# Mutational analysis of a minibinder against an extensin-like C-terminal domain-containing protein

The target was an extensin-like C-terminal domain-containing protein from the Telluria group.

Target sequence: MPQPSAACKRALADATALCPNRNREADGLMGDSAHQQRKSDHNDGNAFDLTHDPESGVDCNLFSKLALLDFRVSYVIWNRQIYNADLAAKGWRPYTGKNGHTHHMHVSVRADLRDIGSPWPWASLES

Starting binder sequence: MTLEERLRARLAERRAEGLPISPELHDDVFLYAAFLMGMSVEDAGRRAGFTDEEIERLARALA

Predicted structure:
């Protein structure tokens, strides 16, 4: 049975620890009901959605770049673009999916690293 | 003061003032995270999809 990965659970927990009052409306470990129907076909638990909330400090323009520093990350979708870590030479490219990912970012983690629940890059920003 | 101490102090000062992490601090936050992970500015910037111009800007901020 697929479960949310330790890596993905830690990513959201670290963001909440940094910004306790952050907006979580667009957060997901398995997605919302619409995402879950689509992600149920993939149903791996190896992704998280982090709500874009610049007023609380969780600005996905920054957090998408921080996520890419983490070796667990396979790809990031943010603001109509996608960056695949295995295709780094291509850089950020247009994302053609229906959801433009302008209210949250999507981060997929590598399946063989999903159980590594170590801190994410934004955890070190805590004073 | 070391570079790490400067970056940490700058971030701590903003938080002591009750300010959120604003866009003008994004470069400093990114550089601090890269430093803690032991990455050069160039390696971190390329991994995160920064342009060459942006990487040069980040490198200048460390000077």
């Amino acid at each position: 049975m697929p479960q949310p990965s330790a890596a993905c659970k830690r990513a959201l927990a670290d963001a909440t620890a940094l910004c306790p009052n952050r907006n979580r409306e667009a957060d997901g470990l398995m997605g919302d009901s619409a995402h879950q129907q689509r992600k149920s076909d993939h149903n791996d638990g190896n992704a998280f959605d982090l709500t874009h909330d610049p007023e609380s400090g969780v600005d996905c323009n920054l957090f998408s770049k921080l996520a890419l520093l983490d070796f667990r990350v396979s790809y990031v979708i943010w603001n109509r673009q996608i960056y695949n870590a295995d295709l780094a030479a291509k850089g950020w490219r247009p994302y053609t999916g229906k959801n433009g990912h302008t209210h949250h970012m999507h981060v997929s983690v590598r399946a063989d690293l999903r159980d590594i629940g170590s801190p994410w890059p934004w955890a070190s920003l805590e004073s | 003061m070391t570079l790490e101490e400067r970056l940490r102090a700058r971030l701590a000062e903003r938080r002591a003032e009750g300010l959120p992490i604003s866009p003008e601090l994004h470069d400093d936050v990114f550089l601090y995270a890269a430093f803690l992970m032991g990455m050069s500015v160039e390696d971190a910037g390329r991994r995160a999809g920064f342009t060459d111009e942006e990487i040069e800007r980040l490198a200048r901020a460390l000077a």

All structures and effects on binding were computed rather than measured, and are at best plausible estimates.

(1) The first round introduced Met39Tyr in a binder loop, where methionine rested against target Leu69. On this prediction, the mutation would make binding no different, and the starting design remained the parent sequence. Tyrosine kept the contact and added a hydrogen bond to the backbone of target Leu69, apparently without net benefit.

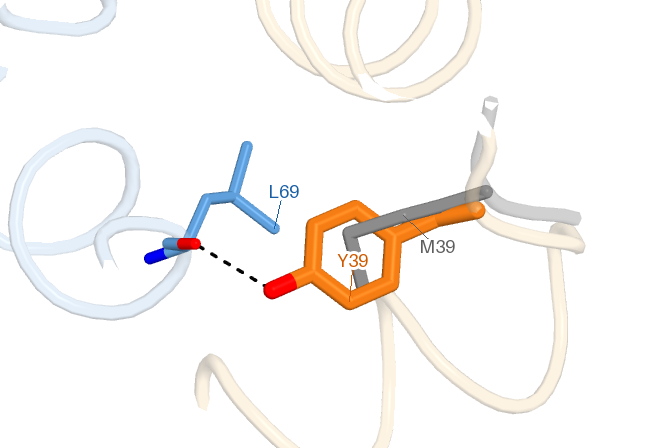
Met39Tyr beside target Leu69, with the old side chain in gray, the new one in orange and the target in blue. Here and below, any dashes link polar atoms that lie close in one sampled model; the discussion ignores those that don't recur across predictions.

(2) Tyr32Phe, Ala33Val and Met37Ala in helix 2 accompanied the loop mutation Phe50Leu. Tyr32 had grazed target Ser124 and Leu125, and Ala33 target Leu66, Leu69 and Pro121; Met37 lay against target Leu69 and Pro121, and Phe50 against target Lys65. Swapping in all four was predicted to give a stronger binder, which became the parent sequence. Phe32 settled onto target Leu125 and Val33 onto target Leu66 and Pro121, while Ala37 lost contact and Leu50 kept it. Closer hydrophobic packing may explain the gain, although no mutation was isolated.

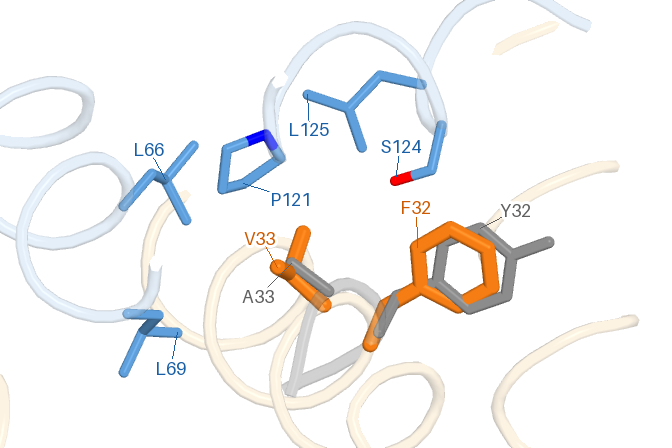
Ala33Val and Tyr32Phe with target Leu66, Leu69, Pro121, Ser124 and Leu125.

(3) Arg15Lys in helix 1 was combined with Val29Leu and Phe30Tyr in helix 2. Arg15 had brushed the target, whereas Val29 engaged target Leu62 and Leu125, and Phe30 target Lys65 and Leu69. The mutations left a far weaker predicted binder and were discarded. Lys15 hydrogen-bonded to the backbone of target Ser124 and Glu126, and Tyr30 additionally reached target Leu66, but Leu29 only skimmed target Leu62 and Phe32 left target Leu125. Lost packing may have outweighed the new bonds.

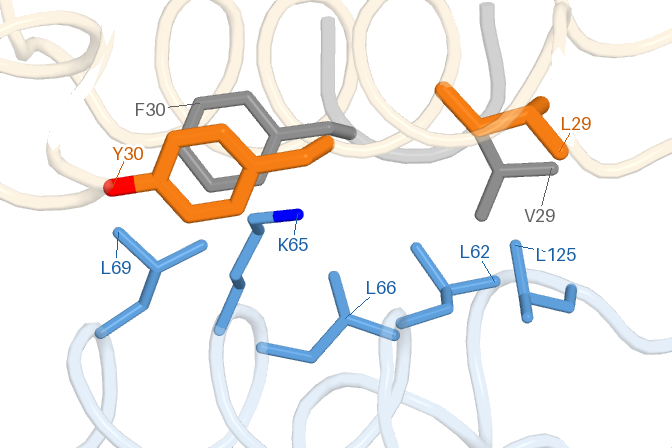
Phe30Tyr and Val29Leu with target Leu62, Lys65, Leu66, Leu69 and Leu125.

(4) Glu4Arg in helix 1 joined His26Gln and Val29Ile in helix 2. Glu4 had no stable partner, His26 touched target Asp59 and Leu62, and Val29 touched target Leu62 and Leu125. Relative to the parent sequence, the variant was predicted to bind better, and it was carried forward. Arg4 hydrogen-bonded to the backbone of target Ser124 and lay along target Leu125 and Ser127, Gln26 hydrogen-bonded to target Asp59, and Ile29 retained both leucine contacts. Binder Leu7, Arg8 and Leu11 also gained contacts, suggesting that the set helped by recruiting helix 1.

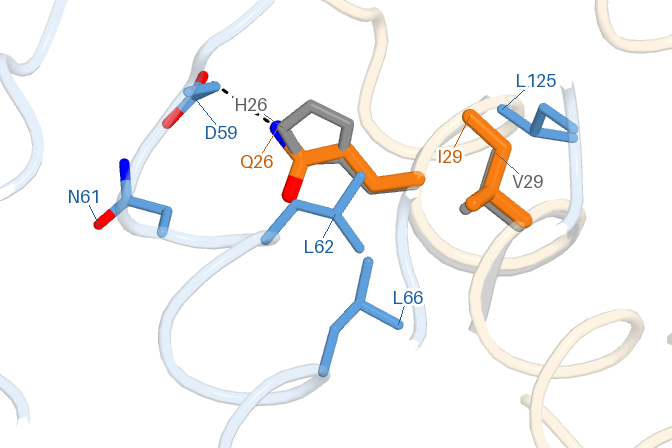
Val29Ile and His26Gln with target Asp59, Asn61, Leu62, Leu66 and Leu125.

(5) Phe30Tyr was next tested alone, adding a hydroxyl to the ring that met target Lys65 and Leu69. The variant was expected to bind far less avidly than the parent sequence and was dropped. Tyrosine kept both contacts and binder Asp27 formed a salt bridge with target Lys65, but Arg4 disengaged. The polar hydroxyl may have suited this largely nonpolar site poorly and shifted the binder.

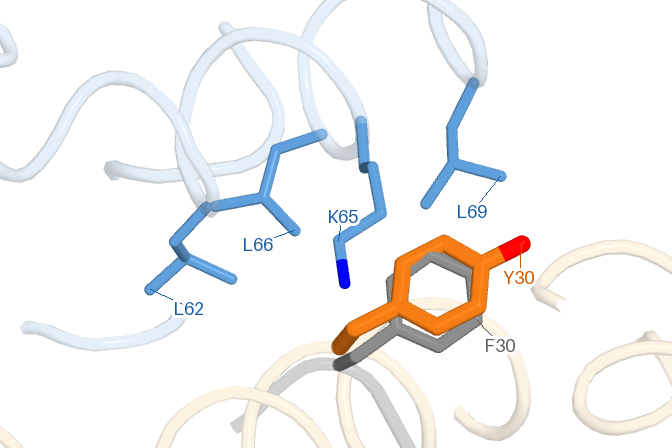
Phe30Tyr with target Leu62, Lys65, Leu66 and Leu69.

(6) This round combined Arg4Pro, Leu19Val, Phe32Asp and Ala48Gly. Arg4 and Phe32 had engaged target Ser124 and Leu125, loop residue Leu19 grazed target Pro54 and Glu55, and Ala48 in helix 3 touched target Lys65 while its backbone hydrogen-bonded to target Trp92. As modelled, these mutations would make binding much weaker, so none was kept. Pro4, Val19 and Asp32 held no lasting contacts, and Gly48 scarcely reached target Lys65. Plausible causes were a charge facing a hydrophobic patch and the tendency of proline and glycine to destabilize helices.

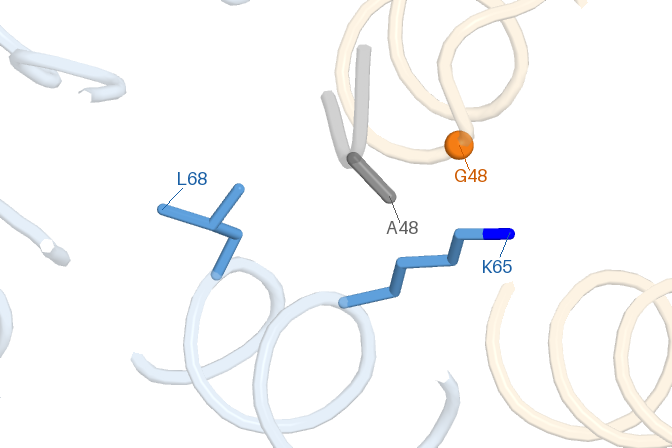
Ala48Gly with target Lys65 and Leu68.

(7) Arg4Leu, Gln26Arg and Arg47Glu replaced residues hydrogen-bonded to target Ser124, Asp59 and Tyr83, respectively; Arg47, in helix 3, bonded through its backbone and also contacted target Leu69. Introducing them was predicted to yield a far weaker binder, and the parent sequence stood. No reliable arrangement of the complex emerged, so contacts could not explain the result.

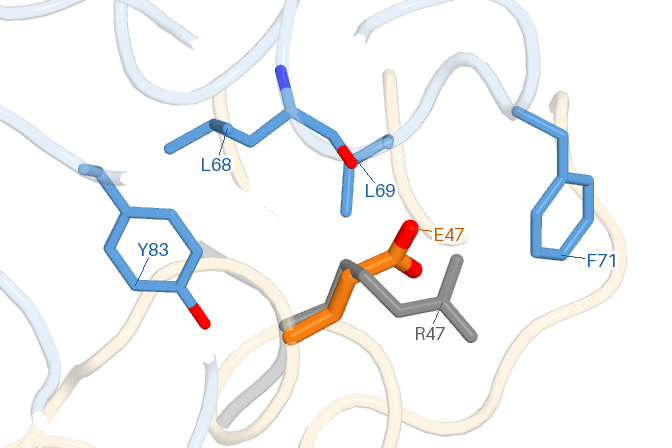
Arg47Glu, superimposed on the earlier design's pose, with target Leu68, Leu69, Phe71 and Tyr83.

(8) Arg15Ala, Gln26Tyr and Ala48Leu altered all three helices. Arg15 had contacted target Ser56 and Gly57, Gln26 target Asp59 and Leu62, and Ala48 target Lys65 and Trp92. The set left predicted binding much weaker and was rejected. The binder could not be placed with confidence, so crowding by the larger side chains at positions 26 and 48 remained a conjecture.

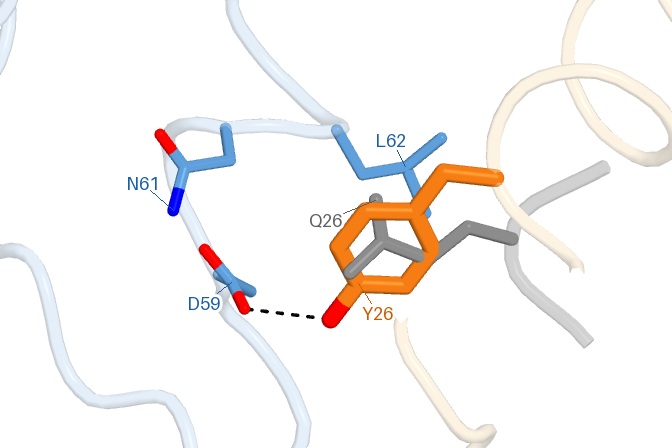
Gln26Tyr with target Asp59, Asn61 and Leu62.

(9) Arg8Tyr, Ala44Leu and Ala48Trp followed. Arg8 had hydrogen-bonded to the backbone of target Leu125, Ala44 in helix 3 brushed target Leu69, and Ala48 adjoined target Lys65 and Trp92. Compared with the parent sequence, the variant was computed to bind far worse and was set aside. Its placement was again uncertain; helix 3 perhaps lay too close to the target to accept such bulk.

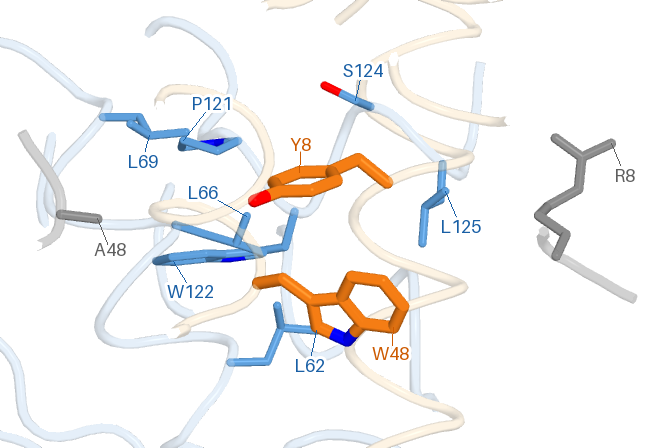
Arg8Tyr and Ala48Trp, superimposed on the earlier design's pose, with target residues including Leu62, Leu69, Trp122 and Leu125.

(10) Phe30Leu, Ala34Val, Ala44Met and Ala48Leu changed a cluster on helices 2 and 3. Phe30 and Ala48 had both met target Lys65; Phe30 also covered target Leu69, which Ala34 and Ala44 lightly touched. The variant was predicted to bind much less avidly than the parent sequence and was not retained. Val34 reached target Leu69, Leu30 lost it, and Met44 found no partner. Leu48 spread across target Lys65, Leu68 and Leu69 but lacked the hydrogen bond to target Trp92, suggesting that added bulk held the backbone away.

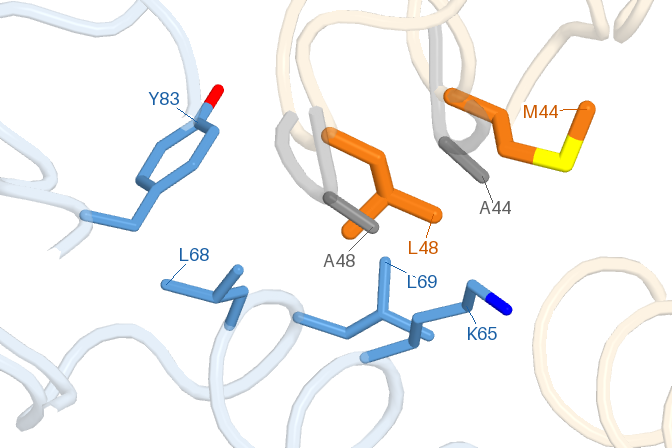
Ala48Leu and Ala44Met with target Lys65, Leu68, Leu69 and Tyr83.

(11) Gly18His replaced a loop glycine that just reached target Glu55. On this prediction, the mutation would weaken binding, and glycine was kept. His18 made no stable contact; Leu19 moved against target Glu55 and Ser56, and Arg4 came away. Because glycine permits unusual backbone angles, its replacement may have reshaped the loop and displaced helix 1.

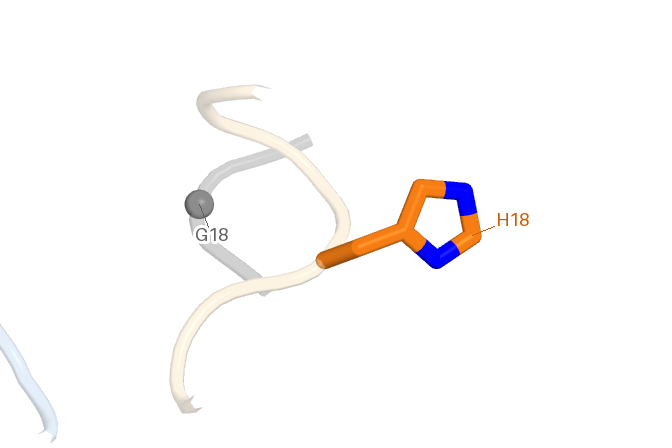
Gly18His, with the old binder superimposed on the new pose and no target residue near enough to draw.

(12) Ile21Met changed a residue in the same loop that lay against target Gly57. Swapping in methionine was predicted to produce a stronger binder, and this became the parent sequence. Met21 contacted target Leu62 instead. Its longer, unbranched side chain probably extended the hydrophobic packing around that leucine, which Gln26 and Ile29 already touched.

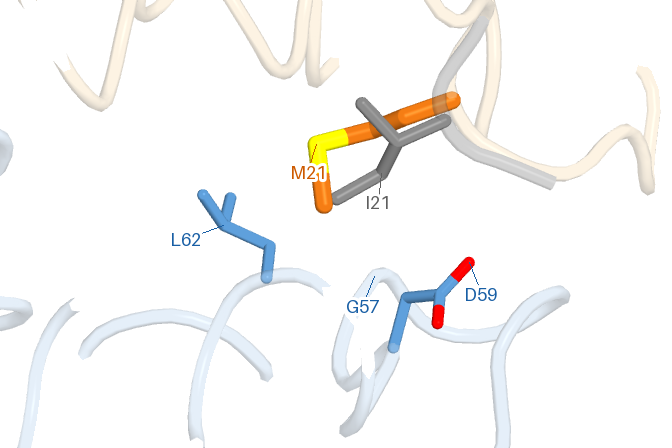
Ile21Met with target Gly57, Asp59 and Leu62.

(13) Leu19Lys placed a positive charge where the loop skimmed target Pro54 and Glu55. It left predicted binding about equally good, and the parent sequence was unchanged. Lysine made the same marginal contacts and no salt bridge with target Glu55, presumably remaining mostly in solvent.

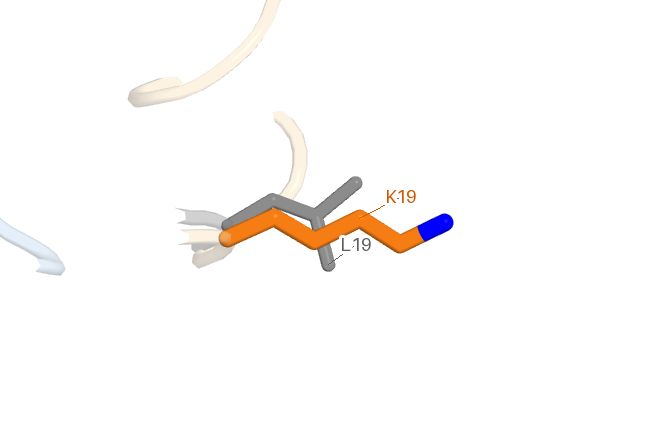
Leu19Lys, with no target residue near enough to draw.

(14) Arg4Lys, Arg8Ser, Gly18Asp and Phe32Ile were introduced together. The arginines had hydrogen-bonded to the target backbone at Ser124 and Leu125, Phe32 rested on those residues, and Gly18 grazed target Glu55. Relative to the parent sequence, predicted binding was far worse, and the set was discarded. None of the new residues held a contact, and binder Leu7 and Leu11 also detached. Helix 1 appeared to have lifted away, though no single mutation could be blamed.

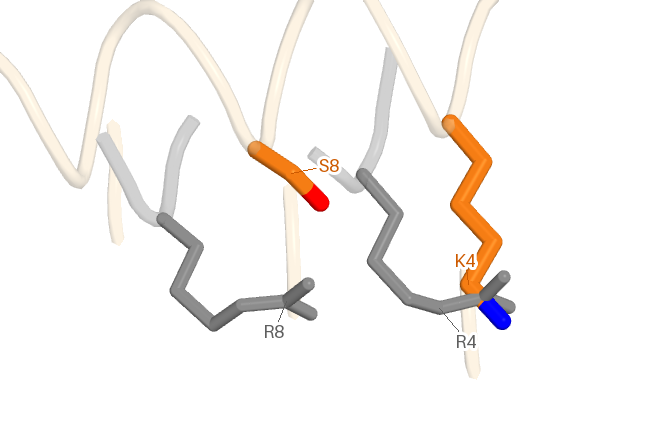
Arg4Lys and Arg8Ser, with the old binder superimposed on the new pose and no target residue near enough to draw.

(15) Arg4Met, Arg15Glu and Met39Phe came next. Arg4 and Arg15 had hydrogen-bonded to the target backbone at Ser124 and Leu18, respectively, and Met39 touched target Leu69. The variant was expected to bind less avidly than the parent sequence and was dropped. Phe39 preserved its contact, but Met4 and Glu15 had none, and Leu7, Arg8 and Leu11 lost theirs, again pointing to release of helix 1 as the likely cause.

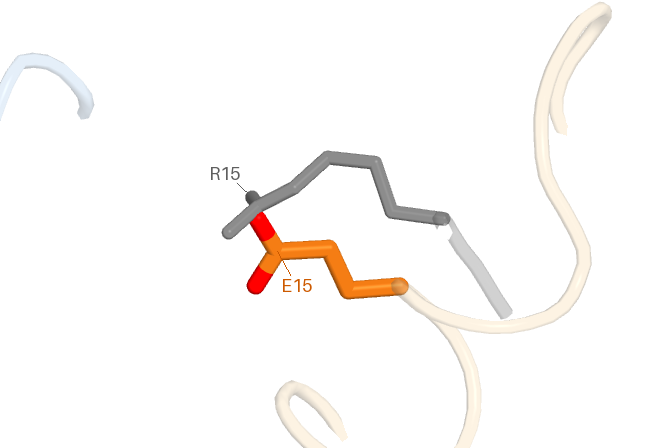
Arg15Glu, with the old binder superimposed on the new pose and no target residue near enough to draw.

(16) Arg47Ala accompanied two reversions, Val33Ala and Leu50Phe. Arg47 had hydrogen-bonded to target Leu68 and Tyr83 and touched target Leu69, though near the like charge of target Arg110. Val33 had engaged target Leu66 and Pro121, and Leu50 target Lys65. As computed, the mutations would make binding weaker, and they were not adopted. Ala47 kept only its backbone bond to target Tyr83, Ala33 made glancing contacts, and Phe50 still met target Lys65. The lost interactions probably outweighed any relief of charge repulsion.

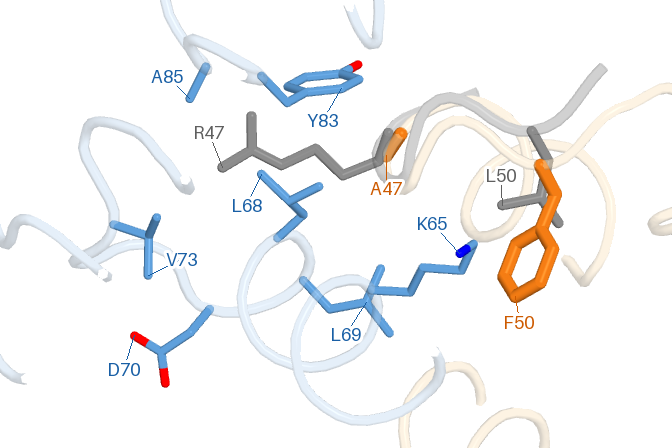
Arg47Ala and Leu50Phe with target residues including Lys65, Leu68, Leu69 and Tyr83.

(17) This round combined Arg8Met, Gln26Ala, Phe30Val and Gly49Arg. Arg8 and Gln26 had hydrogen-bonded to target Leu125 and Asp59, respectively, Phe30 covered target Lys65 and Leu69, and loop residue Gly49 brushed target Tyr83 and Trp92. Swapping these in was predicted to leave a far weaker binder, and the parent sequence was retained. Arg49 reached target Tyr83, Ala88 and Gly91, and Val30 stayed in contact, but Met8 and Ala26 lacked the former hydrogen bonds. Those losses, with looser packing by helix 1, may have dominated.

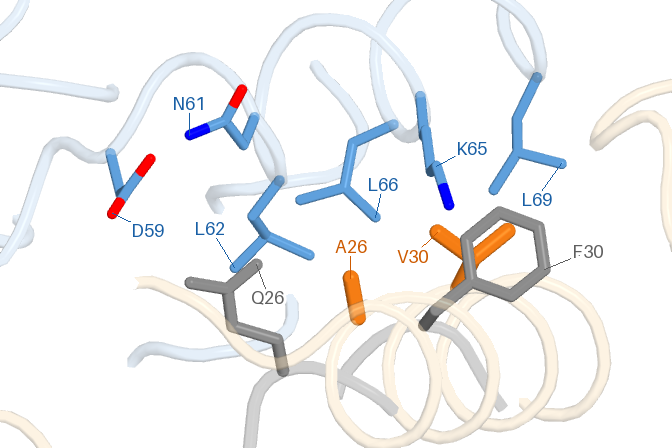
Phe30Val and Gln26Ala with target Asp59, Asn61, Leu62, Lys65, Leu66 and Leu69.

The best design arose in round 12 and carried Glu4Arg, Ile21Met, His26Gln, Val29Ile, Tyr32Phe, Ala33Val, Met37Ala and Phe50Leu. It was predicted to bind far better than the starting design, through a confidently modelled interface.

Final binder sequence: MTLRERLRARLAERRAEGLPMSPELQDDIFLFVAFLAGMSVEDAGRRAGLTDEEIERLARALA

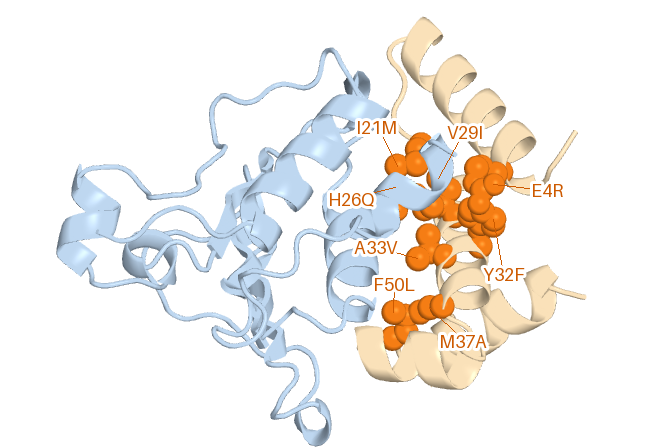
The final complex, with the target in pale blue, the binder in pale orange and side chains that differ from the start as orange spheres.

Overall, the predictions favored nonpolar coverage of target Leu62, Leu66, Leu69, Pro121 and Leu125, supplied by flexible Met21, branched Ile29 and Val33, and aromatic Phe30 and Phe32. Around this core they favored hydrogen bonds: binder arginines 4, 8, 15 and 47 to the target backbone, Gln26 to target Asp59, and the backbone of helix 3, with a small alanine at position 48, to target Tyr83 and Trp92. Most of these preferences were inferred from combined mutations; only Met21 improved predicted binding in isolation. Binder positions 19 and 39 tolerated lysine and tyrosine, respectively.

The predictions disfavored tyrosine at binder position 30 and histidine at position 18, as well as every combination that replaced Arg4, Gln26 or Ala48. New contacts, including the salt bridge from binder Asp27 to target Lys65, did not compensate when helix 1 lost its hold around target Leu125.